User: The target is a glutaredoxin-like domain-containing protein from Actinomycetes.

Target sequence: MNDQSGDSTAEASTAPATTAPVTVTLMVRRTCGSCARVREQISPVCAALGVRLEVVDVDAETALAVEFGDRVPVVLVDDEEIACWEIDDEELEDAVRAARAARA

Starting nanobody, numbered sequentially: EVQLVESGGGLVQPGGSLRLSCAASGFTISDYAMSWVRQAPGKGLEWIGRIREGLPPLYNPSLESLVTISRDNSKNTLYLQMNSLRAEDTATYYCARGSRASLGLNIESLDYWGQGTTVTVSS

Advisor: All structures and binding changes here are computed predictions, not laboratory measurements.

User: The binder's Arg50, in CDR2, forms a salt bridge with target Glu54. Is R50Q predicted to gain affinity?

Advisor: No, predicted affinity drops sharply, and no reliable pose emerges. Neutral glutamine cannot keep the salt bridge, which is the likely cause.

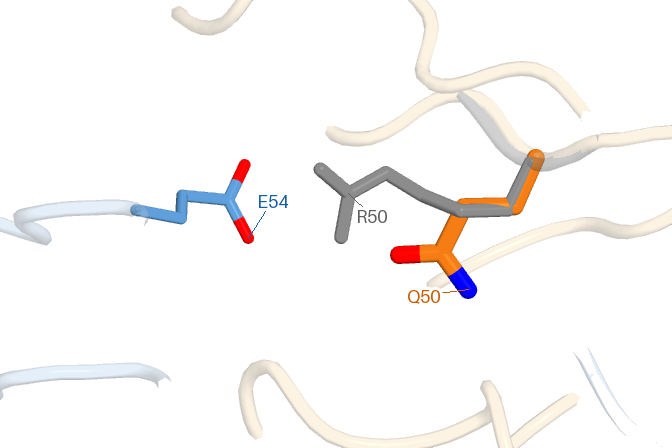
R50Q overlaid on the earlier pose, with the old side chain gray, the new one orange and target Glu54 blue. In every panel, a dashed line is a polar contact in that particular model; some don't hold up in repeat predictions, and the text doesn't count them.

User: In CDR3, Ala101 rests against target Glu67, while Leu105 contacts target Thr23 and Asp79, with a backbone hydrogen bond to the latter. True or false: A101G/L105A is predicted to bind less tightly than the incumbent, the best design so far.

Advisor: True, much less tightly, with no dependable pose. Both mutations trim nonpolar surface and glycine may loosen the loop, but their effects cannot be separated here.

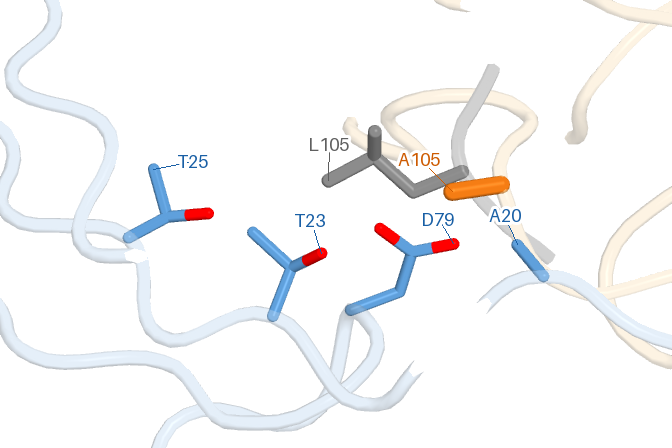
L105A beside target Ala20, Thr23, Thr25 and Asp79.

User: Leu55 in CDR2 lies against target Val56, and Arg100 in CDR3 grazes target Ala63. What does L55Y/R100F do to predicted binding?

Advisor: Decline, and a large one. The candidate cannot be placed with confidence. Either aromatic ring might fit poorly, or the lost charge might matter.

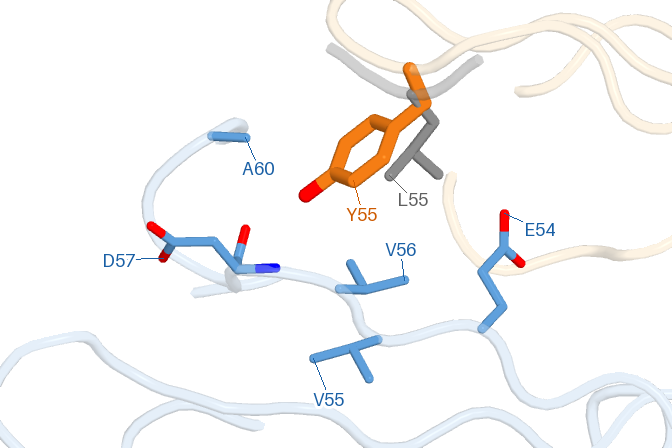
L55Y overlaid on the earlier pose, near target Glu54, Val56 and Ala60.

User: Leu103 in CDR3 contacts target Thr25 and Met27, and its backbone hydrogen-bonds to target Asp79. Does L103W raise predicted affinity?

Advisor: No, it greatly reduces it, leaving no trustworthy pose. Tryptophan is probably too bulky for this spot on the target's strands.

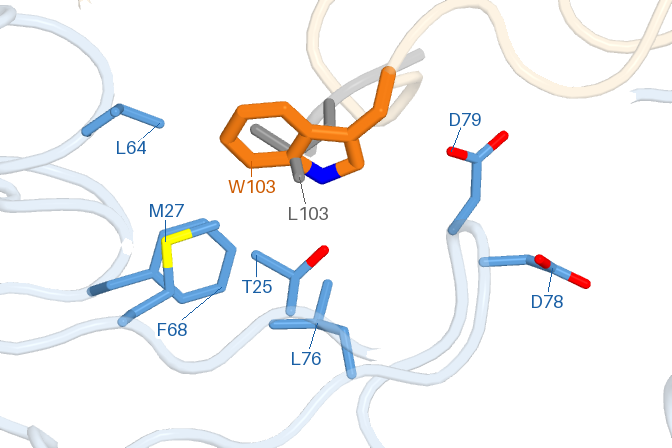
L103W among target Thr25, Met27, Leu76 and Asp79.

User: Glu53 in CDR2 brushes target Glu61, and binder Leu105 sits on target Thr23 and Asp79. True or false: E53Y/L105A weakens modelled binding.

Advisor: True, severely, and no convincing complex forms. L105A recurs in two poor candidates, which makes it a suspect, although the tyrosine may also contribute.

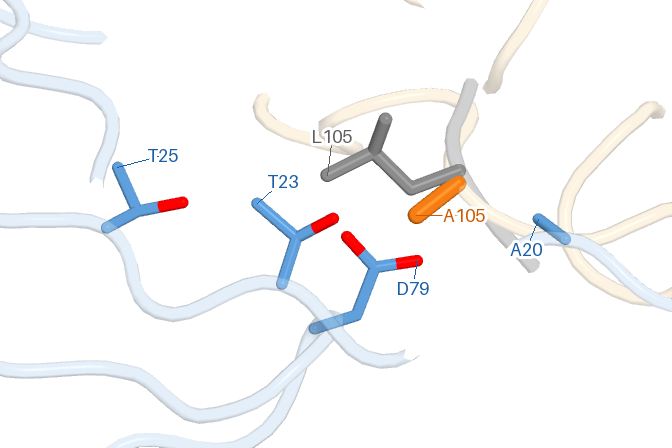
L105A with target Ala20, Thr23, Thr25 and Asp79.

User: E53S/S109Y changes that same Glu53, along with CDR3's Ser109, which skims target Asp79. What is the predicted consequence?

Advisor: Improvement, making this the incumbent. Ser53 contacts target Glu61 and forms a backbone hydrogen bond to it, while Tyr109 leans on target Asp79. The pose shifts, with binder Arg100 settling against target Ala63 and binder Leu55 leaving target Val56. Removing a negative charge beside Glu61 plausibly relieves repulsion, though this candidate alone cannot credit either mutation.

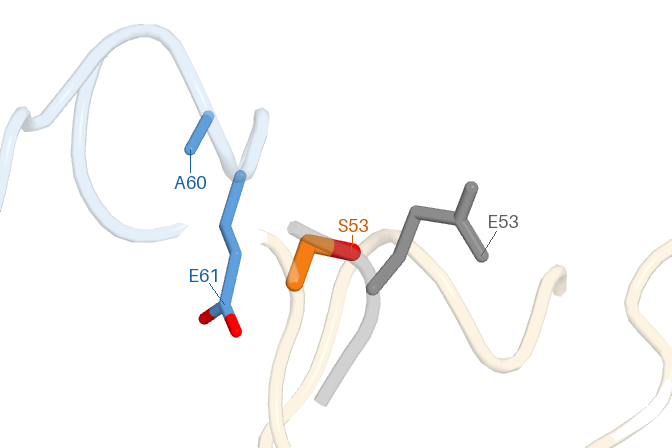
E53S beside target Ala60 and Glu61.

User: Binder Ala101 now touches Glu67 and Phe68 on a target helix, and binder Tyr109 touches target Asp79. Is A101I/Y109S expected to gain affinity?

Advisor: Yes, predicted affinity improves, and both mutations carry forward. Ile101 keeps only the Glu67 contact, Ser109 has no steady partner, and binder Asn106 gains a hydrogen bond to target Asp79. That bond may help, but either mutation could be responsible.

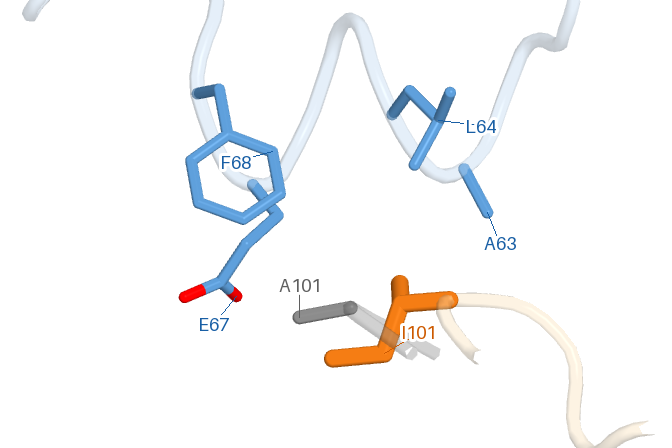
A101I near target Ala63, Leu64, Glu67 and Phe68.

User: In this incumbent, Leu105 nestles against target Ala20, Thr23 and Asp78, and shares a backbone hydrogen bond with Ala20. True or false: L105A alone is predicted to bind less tightly.

Advisor: True. Alanine only skims those neighbors, and the binder's framework Trp47 loses its backbone bond to target Ala17. A methyl group seems too small to fill leucine's place.

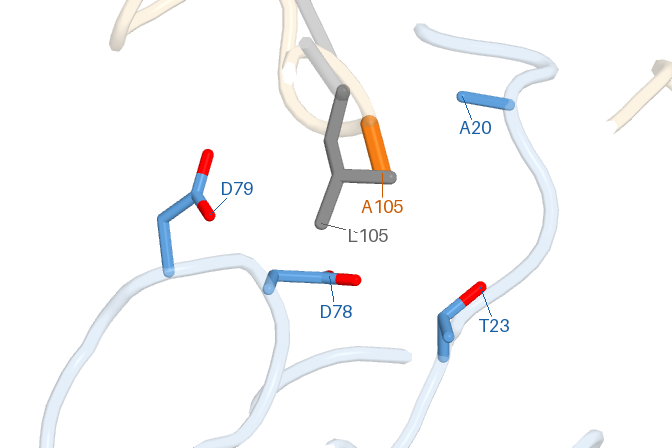
L105A near target Ala20, Thr23, Asp78 and Asp79.

User: L105Y puts a larger side chain among those same neighbors. Which word describes its effect on computed binding?

Advisor: Decline. Tyr105 keeps target Thr23 and Asp78, hydrogen-bonds to target Glu54 and adds a backbone bond to target Asp79. However, the pose shifts and the Ala20 contacts disappear. With both smaller and larger residues faring worse, leucine's shape appears to matter more than extra hydrogen bonds.

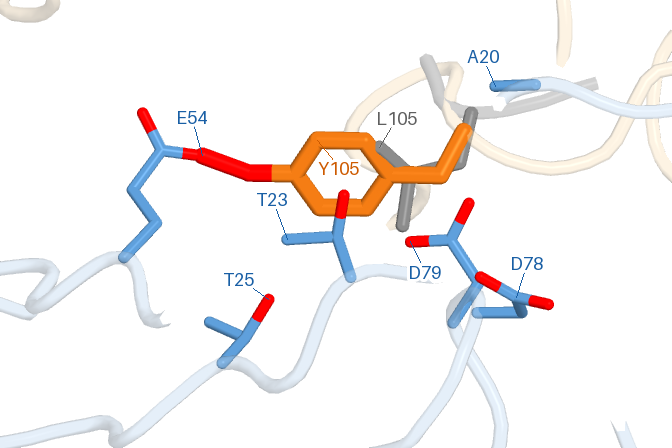
L105Y among target Ala20, Thr23, Glu54, Asp78 and Asp79.

User: The binder's Arg52, in CDR2, lies against target Glu61 and forms a salt bridge with it. Does R52N improve predicted affinity?

Advisor: No, it reduces it. Asn52 holds no steady contact with the target, probably because it lacks both arginine's reach and its charge.

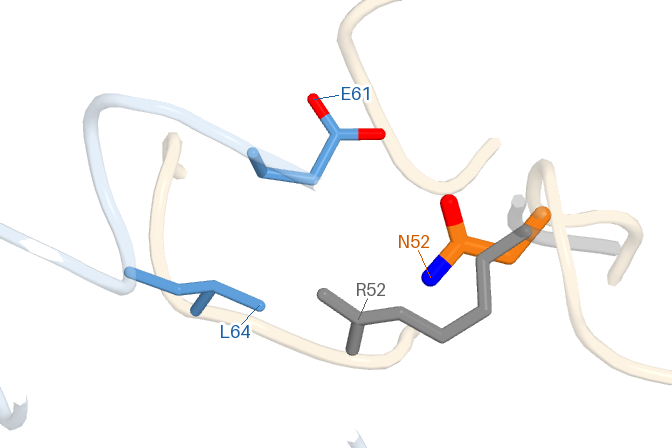
R52N near target Glu61 and Leu64.

User: Binder Arg50 still pairs with target Glu54, but also sits near the target's own positively charged Arg52. True or false: R50N is expected to bind less tightly than the incumbent.

Advisor: True, by a wide margin, and the pose becomes uncertain. Two neutral replacements now behave alike, suggesting that the salt bridge outweighs any nearby repulsion.

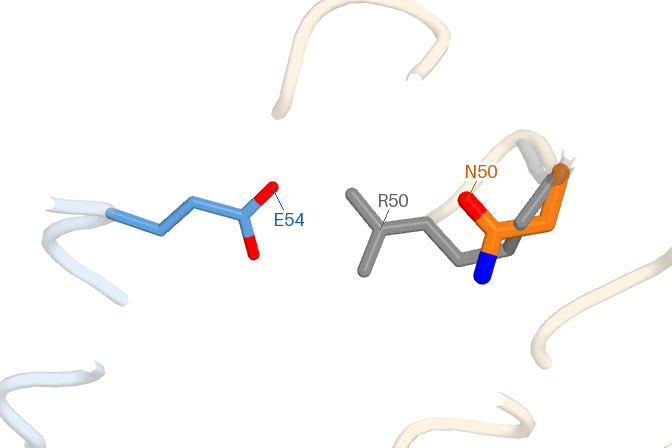
R50N overlaid on the earlier pose, beside target Glu54.

User: Binder Leu103 now rests on target Thr25. How does L103I affect predicted binding?

Advisor: Decline. Ile103 retains Thr25 and gains a backbone bond to target Asp79, but the pose moves, and binder Trp47 switches its backbone bond from target Ala17 to Thr18. As the two side chains are equal in size, branching closer to the backbone may be the problem.

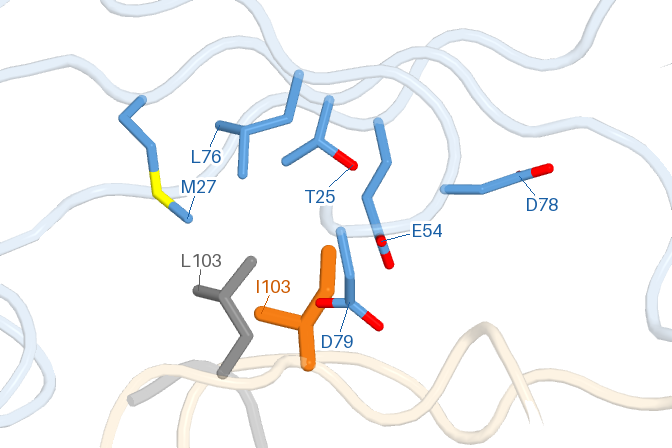
L103I among target Thr25, Met27, Leu76 and Asp79.

User: In CDR2, binder Arg52 pairs with target Glu61, while binder Leu58 lies along target Arg52. Is R52W/L58D a predicted gain in affinity?

Advisor: No, it is a large predicted loss, without a credible pose. Aspartate could in principle attract the target's arginine, but the candidate gives up a salt bridge and a nonpolar contact together, and either loss could dominate.

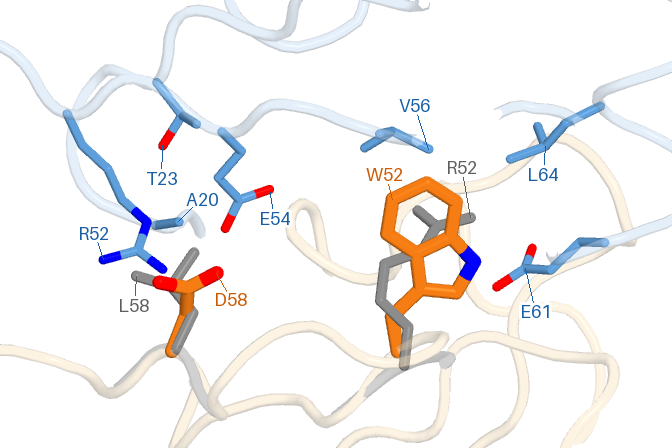
R52W/L58D overlaid on the earlier pose, near target Arg52, Glu54, Glu61 and Leu64.

User: Binder Leu55 now contacts target Glu54, and binder Arg100 contacts target Ala63. True or false: L55H/R100Y loosens modelled binding.

Advisor: True, greatly, and no reliable placement is found. This echoes L55Y/R100F: rings at both positions seem poorly tolerated, though neither candidate shows which position is at fault.

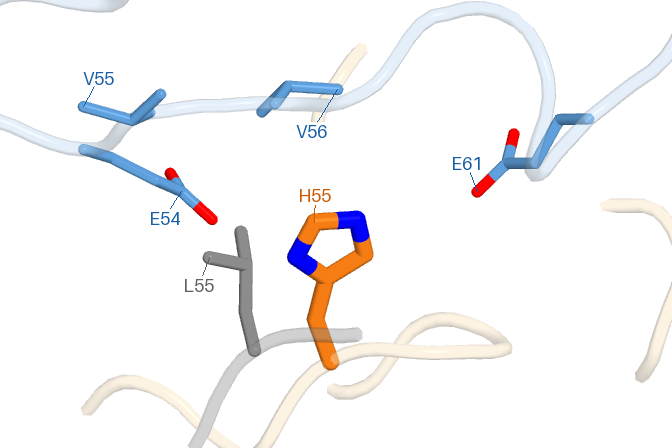
L55H near target Glu54, Val55, Val56 and Glu61.

User: R52T replaces the binder arginine that pairs with target Glu61. What is the prediction for binding?

Advisor: Decline. Thr52 hardly reaches Glu61, and the pose shifts, with binder Trp47 and Asn60 hydrogen-bonding to target Thr19. These new bonds apparently do not make up for the salt bridge.

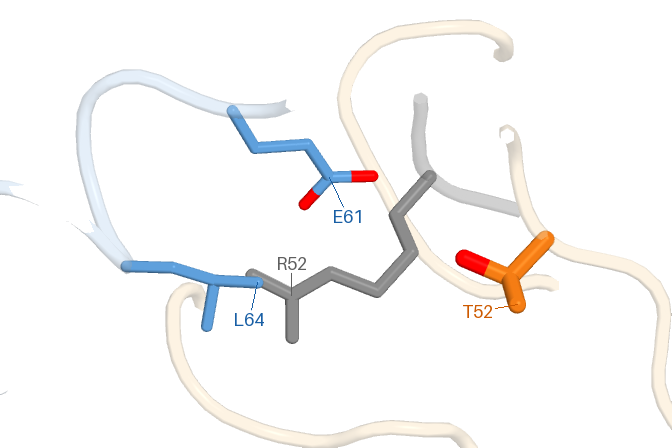
R52T near target Glu61 and Leu64.

User: Binder Ile101 leans on target Glu67. Does the reversion I101A increase predicted affinity?

Advisor: Yes, and it becomes the incumbent. Ala101 touches target Ala63 as well as Glu67, so a small side chain probably sits better against this helix. The earlier gain from A101I/Y109S therefore points to Y109S. Only E53S now separates the incumbent from the start, which isolates that mutation as beneficial.

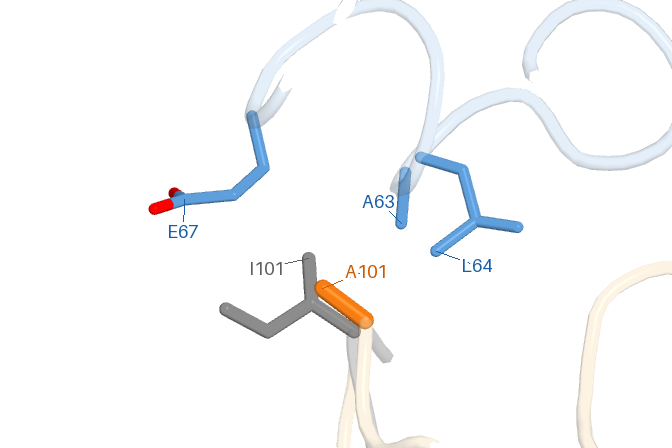
I101A beside target Ala63, Leu64 and Glu67.

User: Binder Arg52 keeps its salt bridge to target Glu61 in this incumbent. True or false: R52S is predicted to bind less tightly.

Advisor: True, far less tightly. Ser52 hydrogen-bonds to Glu61, but the pose shifts, binder Leu103 leaves target Leu76, and binder Asn106 loses its bond to target Asp79. As with asparagine and threonine, a short neutral side chain seems a poor substitute for a long, charged one.

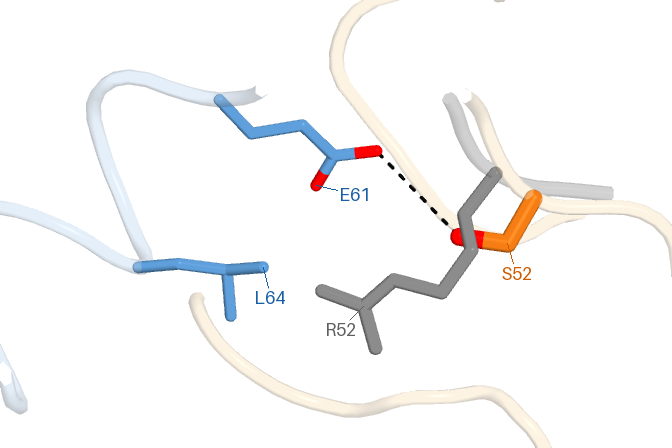
R52S near target Glu61 and Leu64.

User: Binder Arg100 rests against target Ala63. Describe the predicted binding consequence of R100P.

Advisor: Improvement, so it carries forward. Pro100 only grazes Ala63, and binder Ser53 loses its contact with target Ala60 and its backbone bond to target Glu61. The contacts do not explain the gain. Proline might stiffen CDR3 in a useful shape, but that is conjecture.

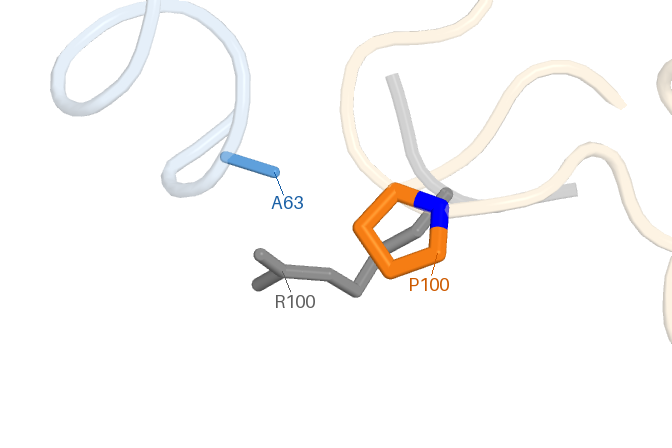
R100P beside target Ala63.

User: Which design is best overall?

Advisor: E53S/R100P, which has a confidently modelled interface and is predicted to bind far better than the starting nanobody.

Its sequence: EVQLVESGGGLVQPGGSLRLSCAASGFTISDYAMSWVRQAPGKGLEWIGRIRSGLPPLYNPSLESLVTISRDNSKNTLYLQMNSLRAEDTATYYCARGSPASLGLNIESLDYWGQGTTVTVSS

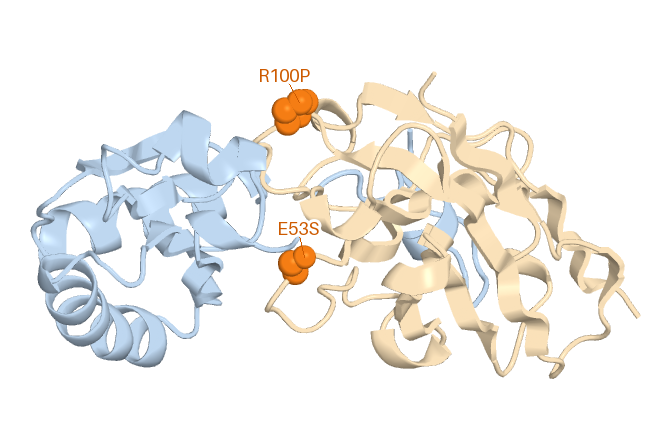
The whole final complex, with the target pale blue, the binder pale orange and the E53S/R100P side chains as orange spheres.

User: What does this target want from a binder?

Advisor: In CDR2, the predictions favor long, positive side chains facing the target's glutamates: binder Arg50 with target Glu54, and binder Arg52 with target Glu61. Next to them, at position 53, they prefer small, neutral serine to glutamate.

In CDR3, they favor Leu103 against target Thr25 and Leu76, and Leu105 against target Ala20, Thr23 and Asp78. They also prefer compact Ala101 against the target's helix, proline over arginine at 100, and serine over tyrosine at 109. Binder Trp47 and Ile107 form backbone bonds with target Ala17 and Thr18, and binder Asn106 bonds to target Asp79, though no mutation tests these three.

The predictions argue against neutralizing either CDR2 arginine or reshaping Leu103 or Leu105, even as mildly as L103I. They also disfavor aromatic residues at binder positions 55 and 100 together, and L58D alongside R52W, but those warnings apply only to the combinations.